User: The target is a DUF424 family protein from Archaea.

Target sequence: MEGKILVKVHESNRRVIAICDPELLGKKFVDGQFQLDMNPLFYGGEEMSAEELGKLIKSLERAYPSYNIVGKKSIDLCLKNDLISKEGIGKISGIPHAMVF

Starting nanobody sequence: QVQLVESGGGLVQAGASLRLSCAASGSVGSIKNYEMGWYRQAPGKQRELVAAIVNADGKINYADSVKGRFTISRDRAKNMVYLQMNSLKPEDTAVYYCNFLAAINMKWHESWGQGTQVTVSS

The predicted pose of the binder on its target:
């Protein structure tokens, strides 16, 4: 599991891709009024390497999917692939996250 | 929540223009981190992006098939989004849906309009 992240592609009327660090799955974090719920139904996807994620991002870019990204490994990989910028990264309980339209 | 009402669809000849409008109402005024735009669905096909604009920074995405022909614009004071469709082709025939997507507390909150039919005859 080292170097791998979880990726789930939600295909309905609009394509949404959930990306998270595997160790976060199923956990819940509370920071005042803010809550980060790592619900397996949304985040519990397929394990992917950095290379596999890069290929997936490229293959889907013309479909303009939206992304929900949680965790340091996942955020660092998405920065490397130019999906997000540092200005778009937030934190809840020290856990970095980003949402991309 | 947010309600969306589309207007402006119709039947036109190839090469004509149409302008679609979408009005957002409800809690839209209390939401800053959202995207509004247009999707379309032809019979037997999946719903696809046409054009969308991110509220915060005004970033716009267009589907490749409509670039140079369609223009999305907005009136932020009225919570309106428009789609100017020029040089229409029979392939543009579809139901056009207004879409609102908000990012709130790490969750996506989505609304769709009921859709407006655009039919382009050859």

Advisor: All structures and effects on binding here are computed, and none is measured.

User: Binder Met36, in CDR1, makes no steady contact with the target. Does Met36Trp favour binding or disfavour it?

Advisor: It strongly disfavours it, in the prediction. The mutant cannot be placed reliably on the target. The large indole may disturb the nanobody's own packing, though no contact shows this.

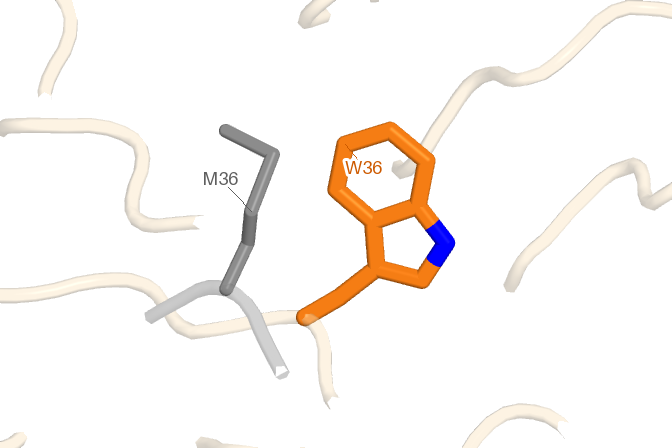
Met36Trp, with no target residue near enough to draw; close-ups show the old side chain in grey, the new in orange and target residues in blue. In every panel, a dashed line is a polar contact in that particular model; the text follows the consensus of the predictions, so the two can differ.

User: Binder Glu110, in CDR3, rests against target Arg14. Can I order Glu110Asp without worrying about losing binding?

Advisor: No, on this template predicted binding drops sharply. The shorter Asp110 has no steady partner. Binder Tyr39 stops packing against target Arg14, binder Asn99 loses its hydrogen bond to it, and binder Trp112 leaves target Asn13. These losses seem to outweigh a new hydrogen bond from binder Lys67 to target Tyr64.

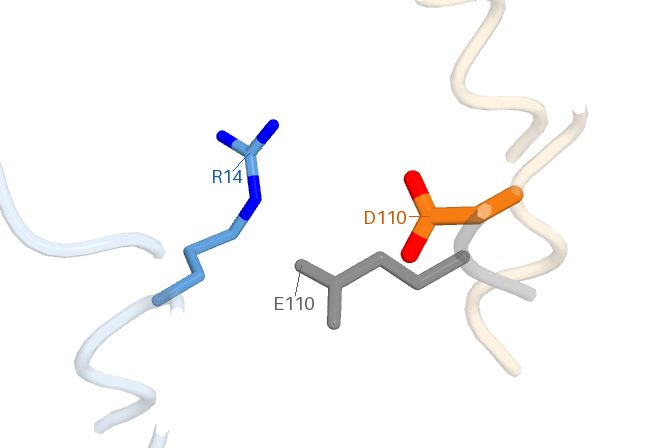
Glu110Asp beside target Arg14.

User: Binder Asn61, in CDR2, lies against target Tyr64. Judge the Asn61Ser mutant: does binding drop?

Advisor: Yes, it is predicted to drop. Serine still touches target Tyr64, so no lost partner explains the result. The smaller side chain may simply cover the ring less well.

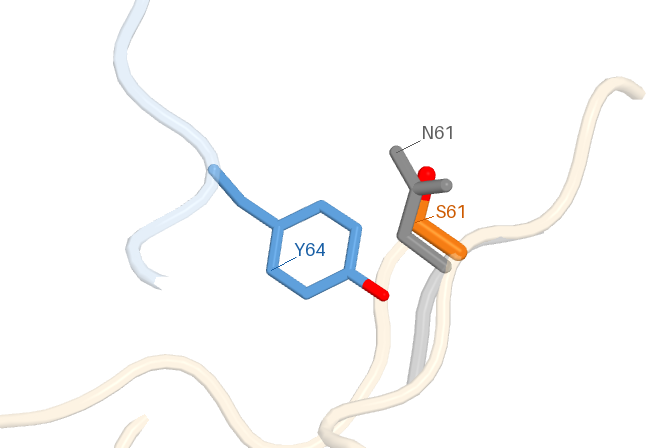
Asn61Ser beside target Tyr64.

User: Binder Asn33, in CDR1, touches target Phe101. Does Asn33Asp favour binding or disfavour it?

Advisor: It favours predicted binding, and this mutant becomes the template. Asp33 touches the same ring, so the contacts leave the gain unexplained. With the shape nearly unchanged, the added negative charge is a plausible cause.

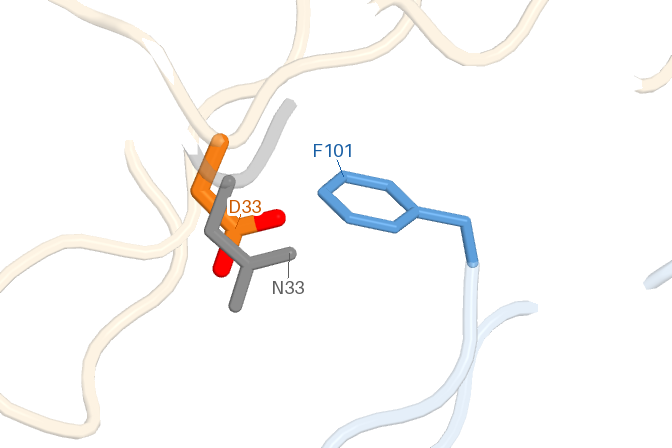
Asn33Asp beside target Phe101.

User: Binder Trp108, in CDR3, lies across target Ser66, Tyr67, Met99, Val100 and Phe101. Can I safely order Trp108Ser?

Advisor: No, expect a large loss of binding. No reliable bound arrangement emerges. The indole spans a largely hydrophobic patch on the target's strands, which a small polar serine probably leaves uncovered.

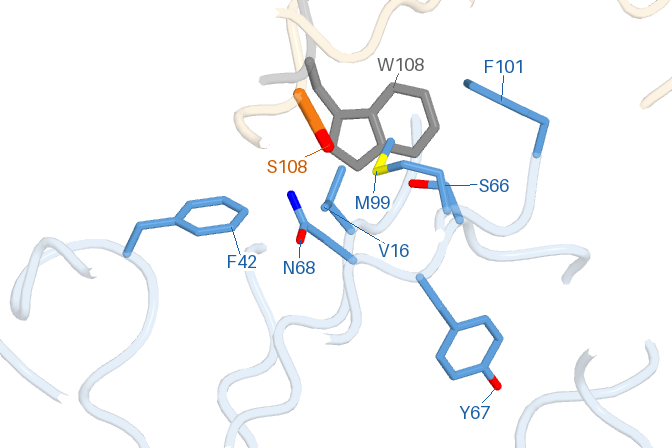
Trp108Ser among target residues including Ser66, Tyr67, Met99 and Phe101.

User: Binder Tyr34, in CDR1, only grazes target Phe101. Does binding drop with Tyr34Trp?

Advisor: Yes, modelled binding drops. Tryptophan also just brushes that ring. Its extra bulk buys no further contact and may be awkward for the loop to accommodate.

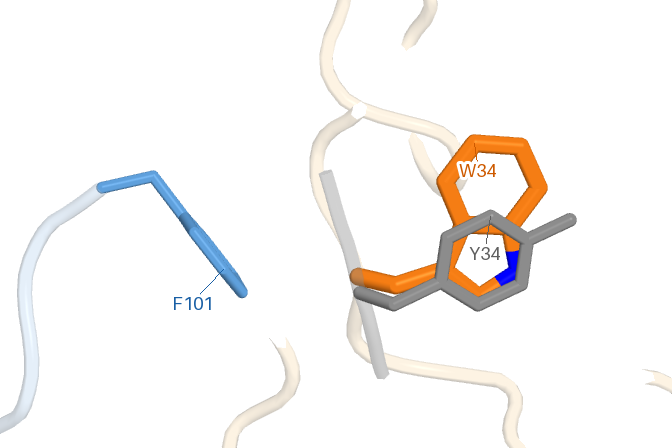
Binder Tyr34Trp near target Phe101.

User: Binder Leu101, in CDR3, touches both Arg14 and Phe101 of the target. Does Leu101Phe help binding or hurt it?

Advisor: It is predicted to hurt it. The new ring keeps both partners and reaches target Ser66, while binder Trp108 picks up target Val16. However, binder Tyr39 and Trp112 no longer pack against target Arg14, suggesting that the larger residue disrupts the fit around that arginine.

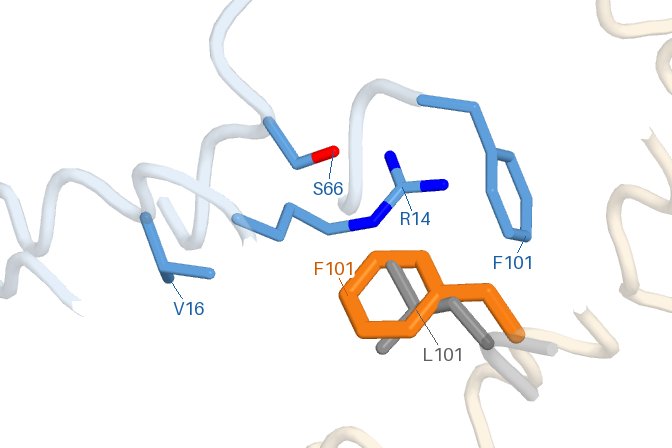
Binder Leu101Phe with target Arg14, Val16, Ser66 and Phe101.

User: In the template carrying Asn33Asp, binder Glu110 only brushes target Arg14. Can I order Glu110Asp here without losing binding?

Advisor: Yes, binding is now expected to improve, and the template becomes Asn33Asp/Glu110Asp. Asp110 again has no steady partner, but this time the neighbouring contacts survive. That may explain the absence of a penalty, though not the gain. The same substitution can act in opposite directions on templates just one residue apart.

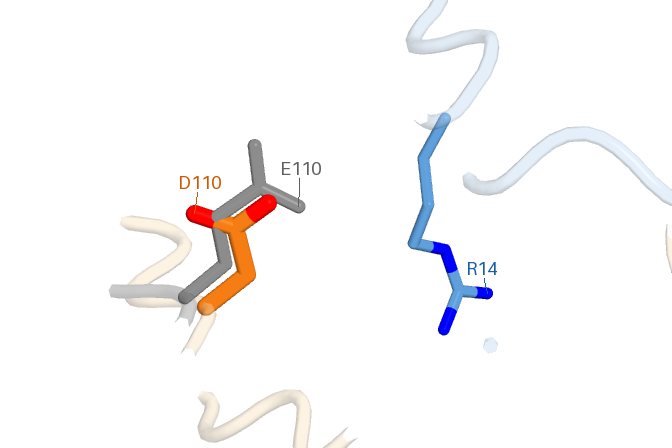
Glu110Asp near target Arg14.

User: Binder His109, in CDR3, has no lasting contact with the target. Judge His109Asp: does binding drop?

Advisor: Yes, computed binding drops. Asp109 finds no steady partner either, and binder Trp108 gains contact with target Val16, neither of which explains the loss. A second acid beside binder Asp110 might unsettle the loop.

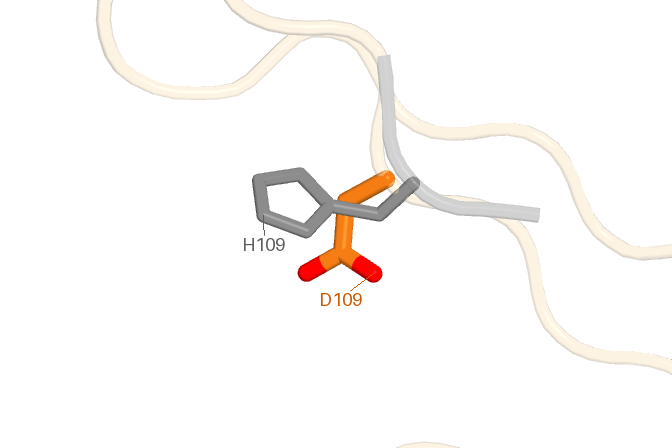
His109Asp, with no target residue close enough to show.

User: Binder Asn105, in CDR3, skims target Gln33, Phe34 and Gln35. Does Asn105Leu favour binding or disfavour it?

Advisor: It disfavours it, by prediction. Leucine settles against target Phe34, but neighbouring binder Met106 loses target Leu36. The new hydrophobic contact may pull the loop away from a more useful one.

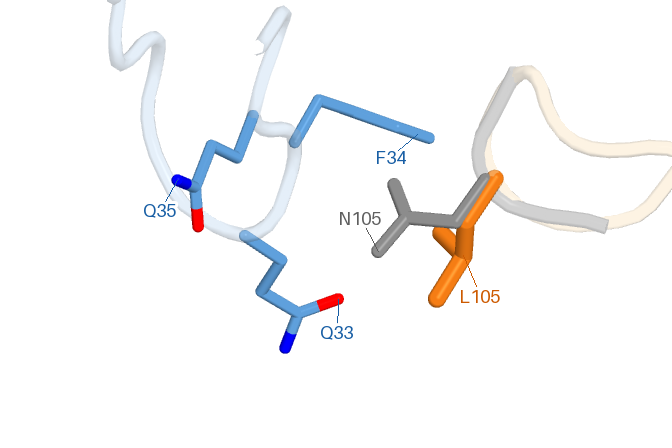
Asn105Leu with target Gln33, Phe34 and Gln35.

User: Binder Leu101 still sits against target Arg14 and Phe101. Can I order Leu101Gln without worry?

Advisor: No, predicted binding falls steeply, and the complex has no dependable structure. A polar amide probably suits the target's phenyl ring and the arginine's hydrocarbon stem poorly. Taken with Leu101Phe, this suggests a need for both hydrophobicity and moderate size.

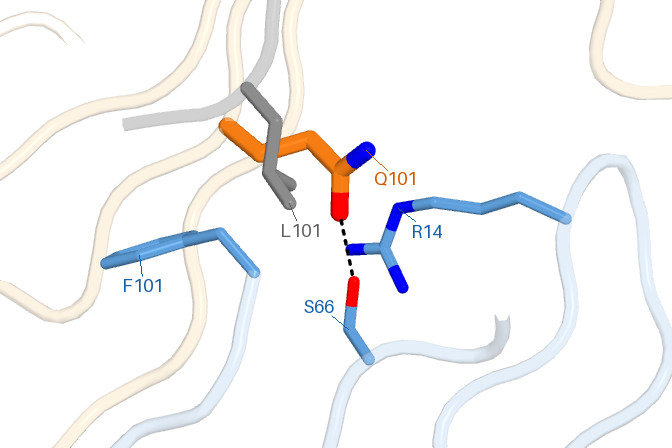
Binder Leu101Gln with target Arg14, Ser66 and Phe101.

User: Binder Glu35, in CDR1, forms a salt bridge with target Arg14 and touches target Phe101. Judge Glu35Trp: does binding drop?

Advisor: Yes, it drops heavily in the prediction. Trp35 keeps target Phe101 but lacks the salt bridge. Binder Asp110 pairs with target Arg14 instead, and binder Trp108 reaches target Val16. Since the arginine still has an acidic partner, a poor fit of the rigid indole may matter more than the missing charge.

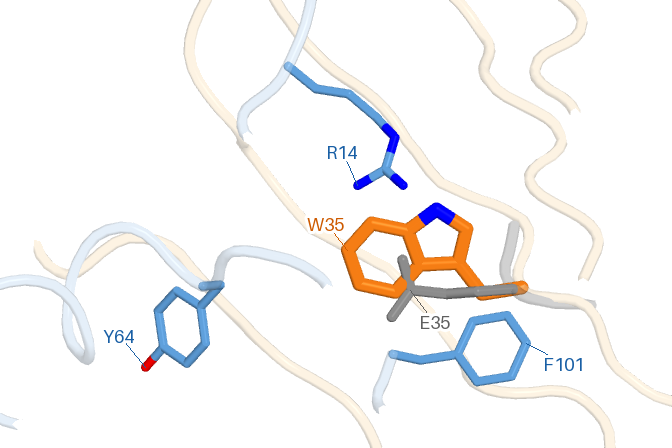
Glu35Trp with target Arg14, Tyr64 and Phe101.

User: Back at binder Tyr34, with its marginal contact to target Phe101, does Tyr34Val favour binding or disfavour it?

Advisor: It is predicted to disfavour it strongly, leaving no trustworthy placement on the target. With so little direct contact to lose, the tyrosine may mainly support the shape of CDR1, which a short, branched valine might fail to do.

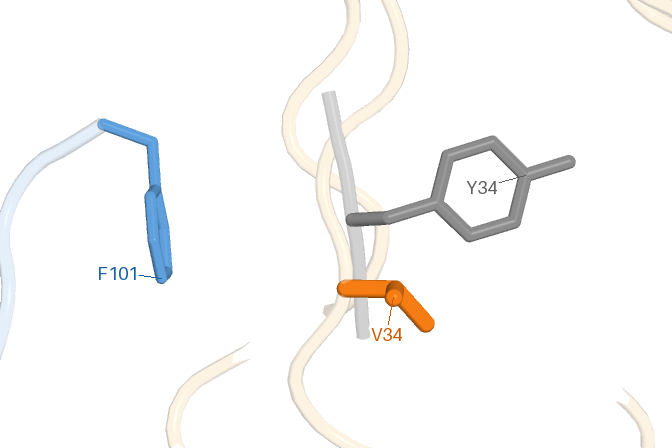
Binder Tyr34Val near target Phe101.

User: Binder Glu35 still pairs with target Arg14 and meets target Phe101. Can I order Glu35Tyr without losing binding?

Advisor: No, expected binding is far weaker. The bound structure is too uncertain to read contacts from. Tyrosine and tryptophan both fare badly, which suggests that broad aromatic rings fit this position poorly.

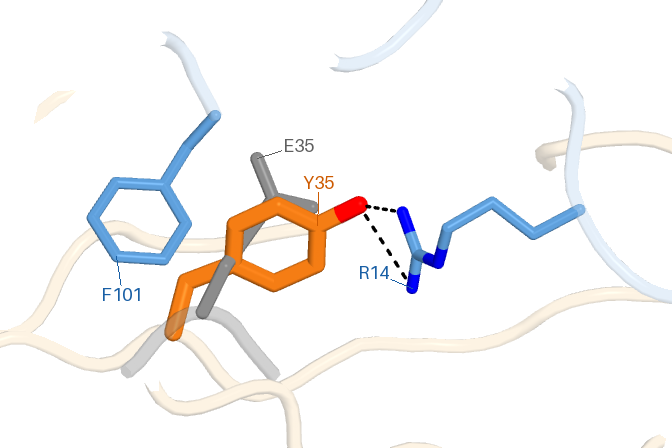
Glu35Tyr with target Arg14 and Phe101.

User: On the Asn33Asp/Glu110Asp template, binder Trp108 still covers target Ser66, Tyr67, Met99, Val100 and Phe101. Does binding drop with Trp108Ser here?

Advisor: Yes, the predicted loss is again large, with no convincing complex. Seeing this on both templates supports the idea that the tryptophan is a central anchor.

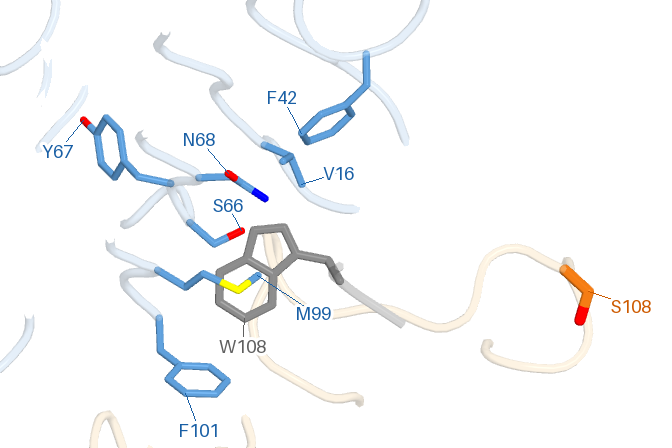
Trp108Ser laid onto the earlier design's pose, with target residues including Ser66, Tyr67, Met99 and Phe101.

User: Binder Asn61 remains against target Tyr64. Does Asn61Val help binding or hurt it?

Advisor: It hurts modelled binding badly. Valine keeps the contact, as serine does, so the contacts offer no explanation. Asparagine's flat, polar amide may suit this spot better than either a small hydroxyl or a branched hydrocarbon.

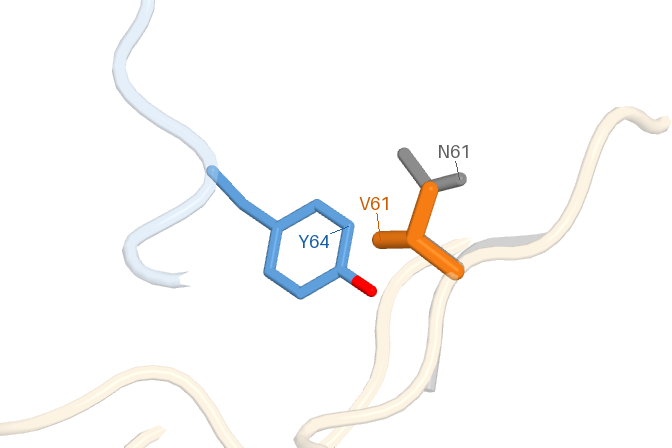
Asn61Val beside target Tyr64.

User: Binder Tyr34 still makes only glancing contact with target Phe101. Can I order Tyr34Phe without worrying about binding?

Advisor: Yes, predicted binding holds about steady, though the template keeps tyrosine. Phenylalanine grazes the same target ring. The hydroxyl seems dispensable, while the tryptophan and valine mutants suggest that a single six-membered ring is the preferred shape.

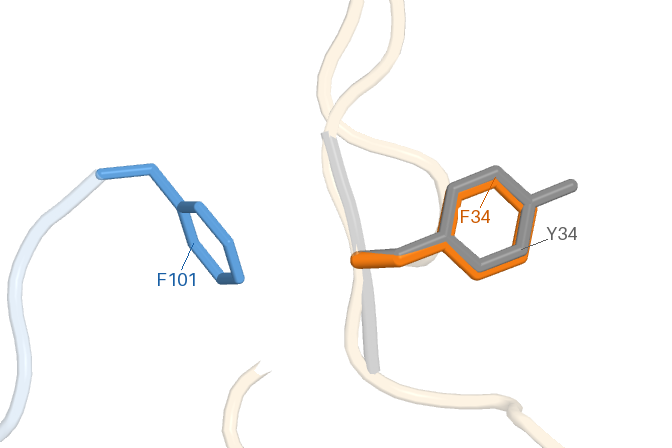
Binder Tyr34Phe near target Phe101.

User: Binder Glu35 has its salt bridge to target Arg14 and its contact with target Phe101. Judge Glu35Arg: does binding drop?

Advisor: No, it is predicted to climb, and the substitution joins the template. Arg35 keeps target Phe101 but puts a positive charge near target Arg14, which loses its hydrogen bonds to binder Tyr39 and Asn99. Binder Asp110 now packs against Arg14 and forms a salt bridge with it, perhaps offsetting the repulsion. That bridge also appears with Glu35Trp, so it cannot be the whole reason. Arginine's slender, flexible chain probably fits where rings do not.

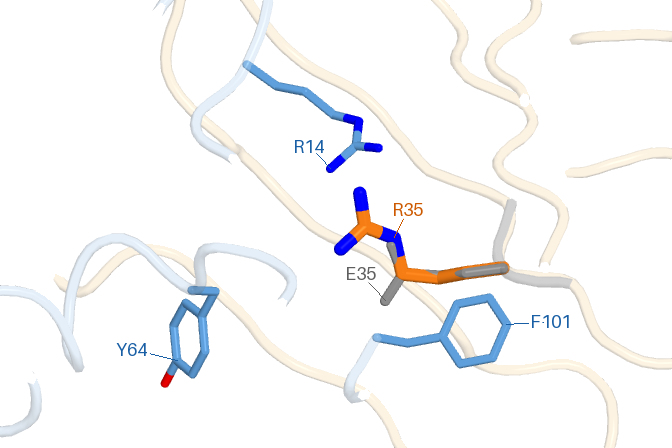
Glu35Arg with target Arg14, Tyr64 and Phe101.

User: Binder Val54, in CDR2, leans on target Phe101. Does Val54Leu favour binding or disfavour it?

Advisor: Neither, it seems from the prediction, so the template keeps valine. Leucine meets the same ring, and either aliphatic side chain appears adequate.

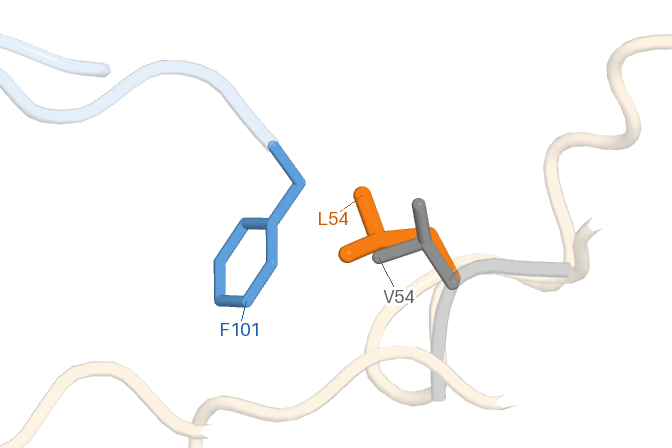
Val54Leu beside target Phe101.

User: Which design comes out best overall?

Advisor: Asn33Asp/Glu35Arg/Glu110Asp, which is predicted to bind far better than the starting nanobody and has a confidently modelled interface.

Its sequence: QVQLVESGGGLVQAGASLRLSCAASGSVGSIKDYRMGWYRQAPGKQRELVAAIVNADGKINYADSVKGRFTISRDRAKNMVYLQMNSLKPEDTAVYYCNFLAAINMKWHDSWGQGTQVTVSS

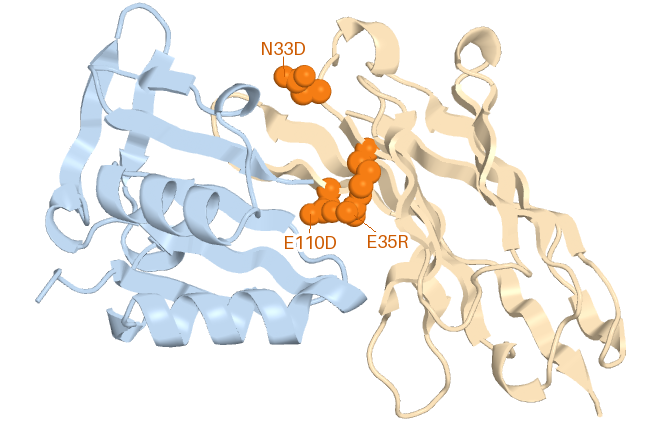
The whole final complex, with the target pale blue, the binder pale orange and the side chains of Asn33Asp/Glu35Arg/Glu110Asp as orange spheres.

User: What does this target want from a binder?

Advisor: The predictions favour hydrophobic cover for the target's strands and its Phe101. Binder Trp108 supplies a broad aromatic face, and binder Leu101 a medium-sized aliphatic link between target Arg14 and Phe101. Binder Ala103 and Met106 extend the cover over target Met99, although neither is varied here, and position 54 accepts valine or leucine.

Around target Arg14, which binder Tyr39 and Trp112 flank, they favour a long, flexible arginine at binder position 35 and a short acid at 110. Keep these together with binder Asp33, since Glu110Asp helps only with it, and Glu35Arg is assessed only with both. Elsewhere they favour tyrosine or phenylalanine at binder position 34 and asparagine at 61, against target Tyr64. The best design also retains the salt bridge from binder Asp64 to target Arg62.

In the binder, the predictions argue against serine at 108, a polar amide or larger ring at 101, bulky aromatics at 35, serine or valine at 61, tryptophan or valine at 34, and leucine at 105. They also disfavour Met36Trp and His109Asp, so a residue with no steady target contact is not necessarily free to change.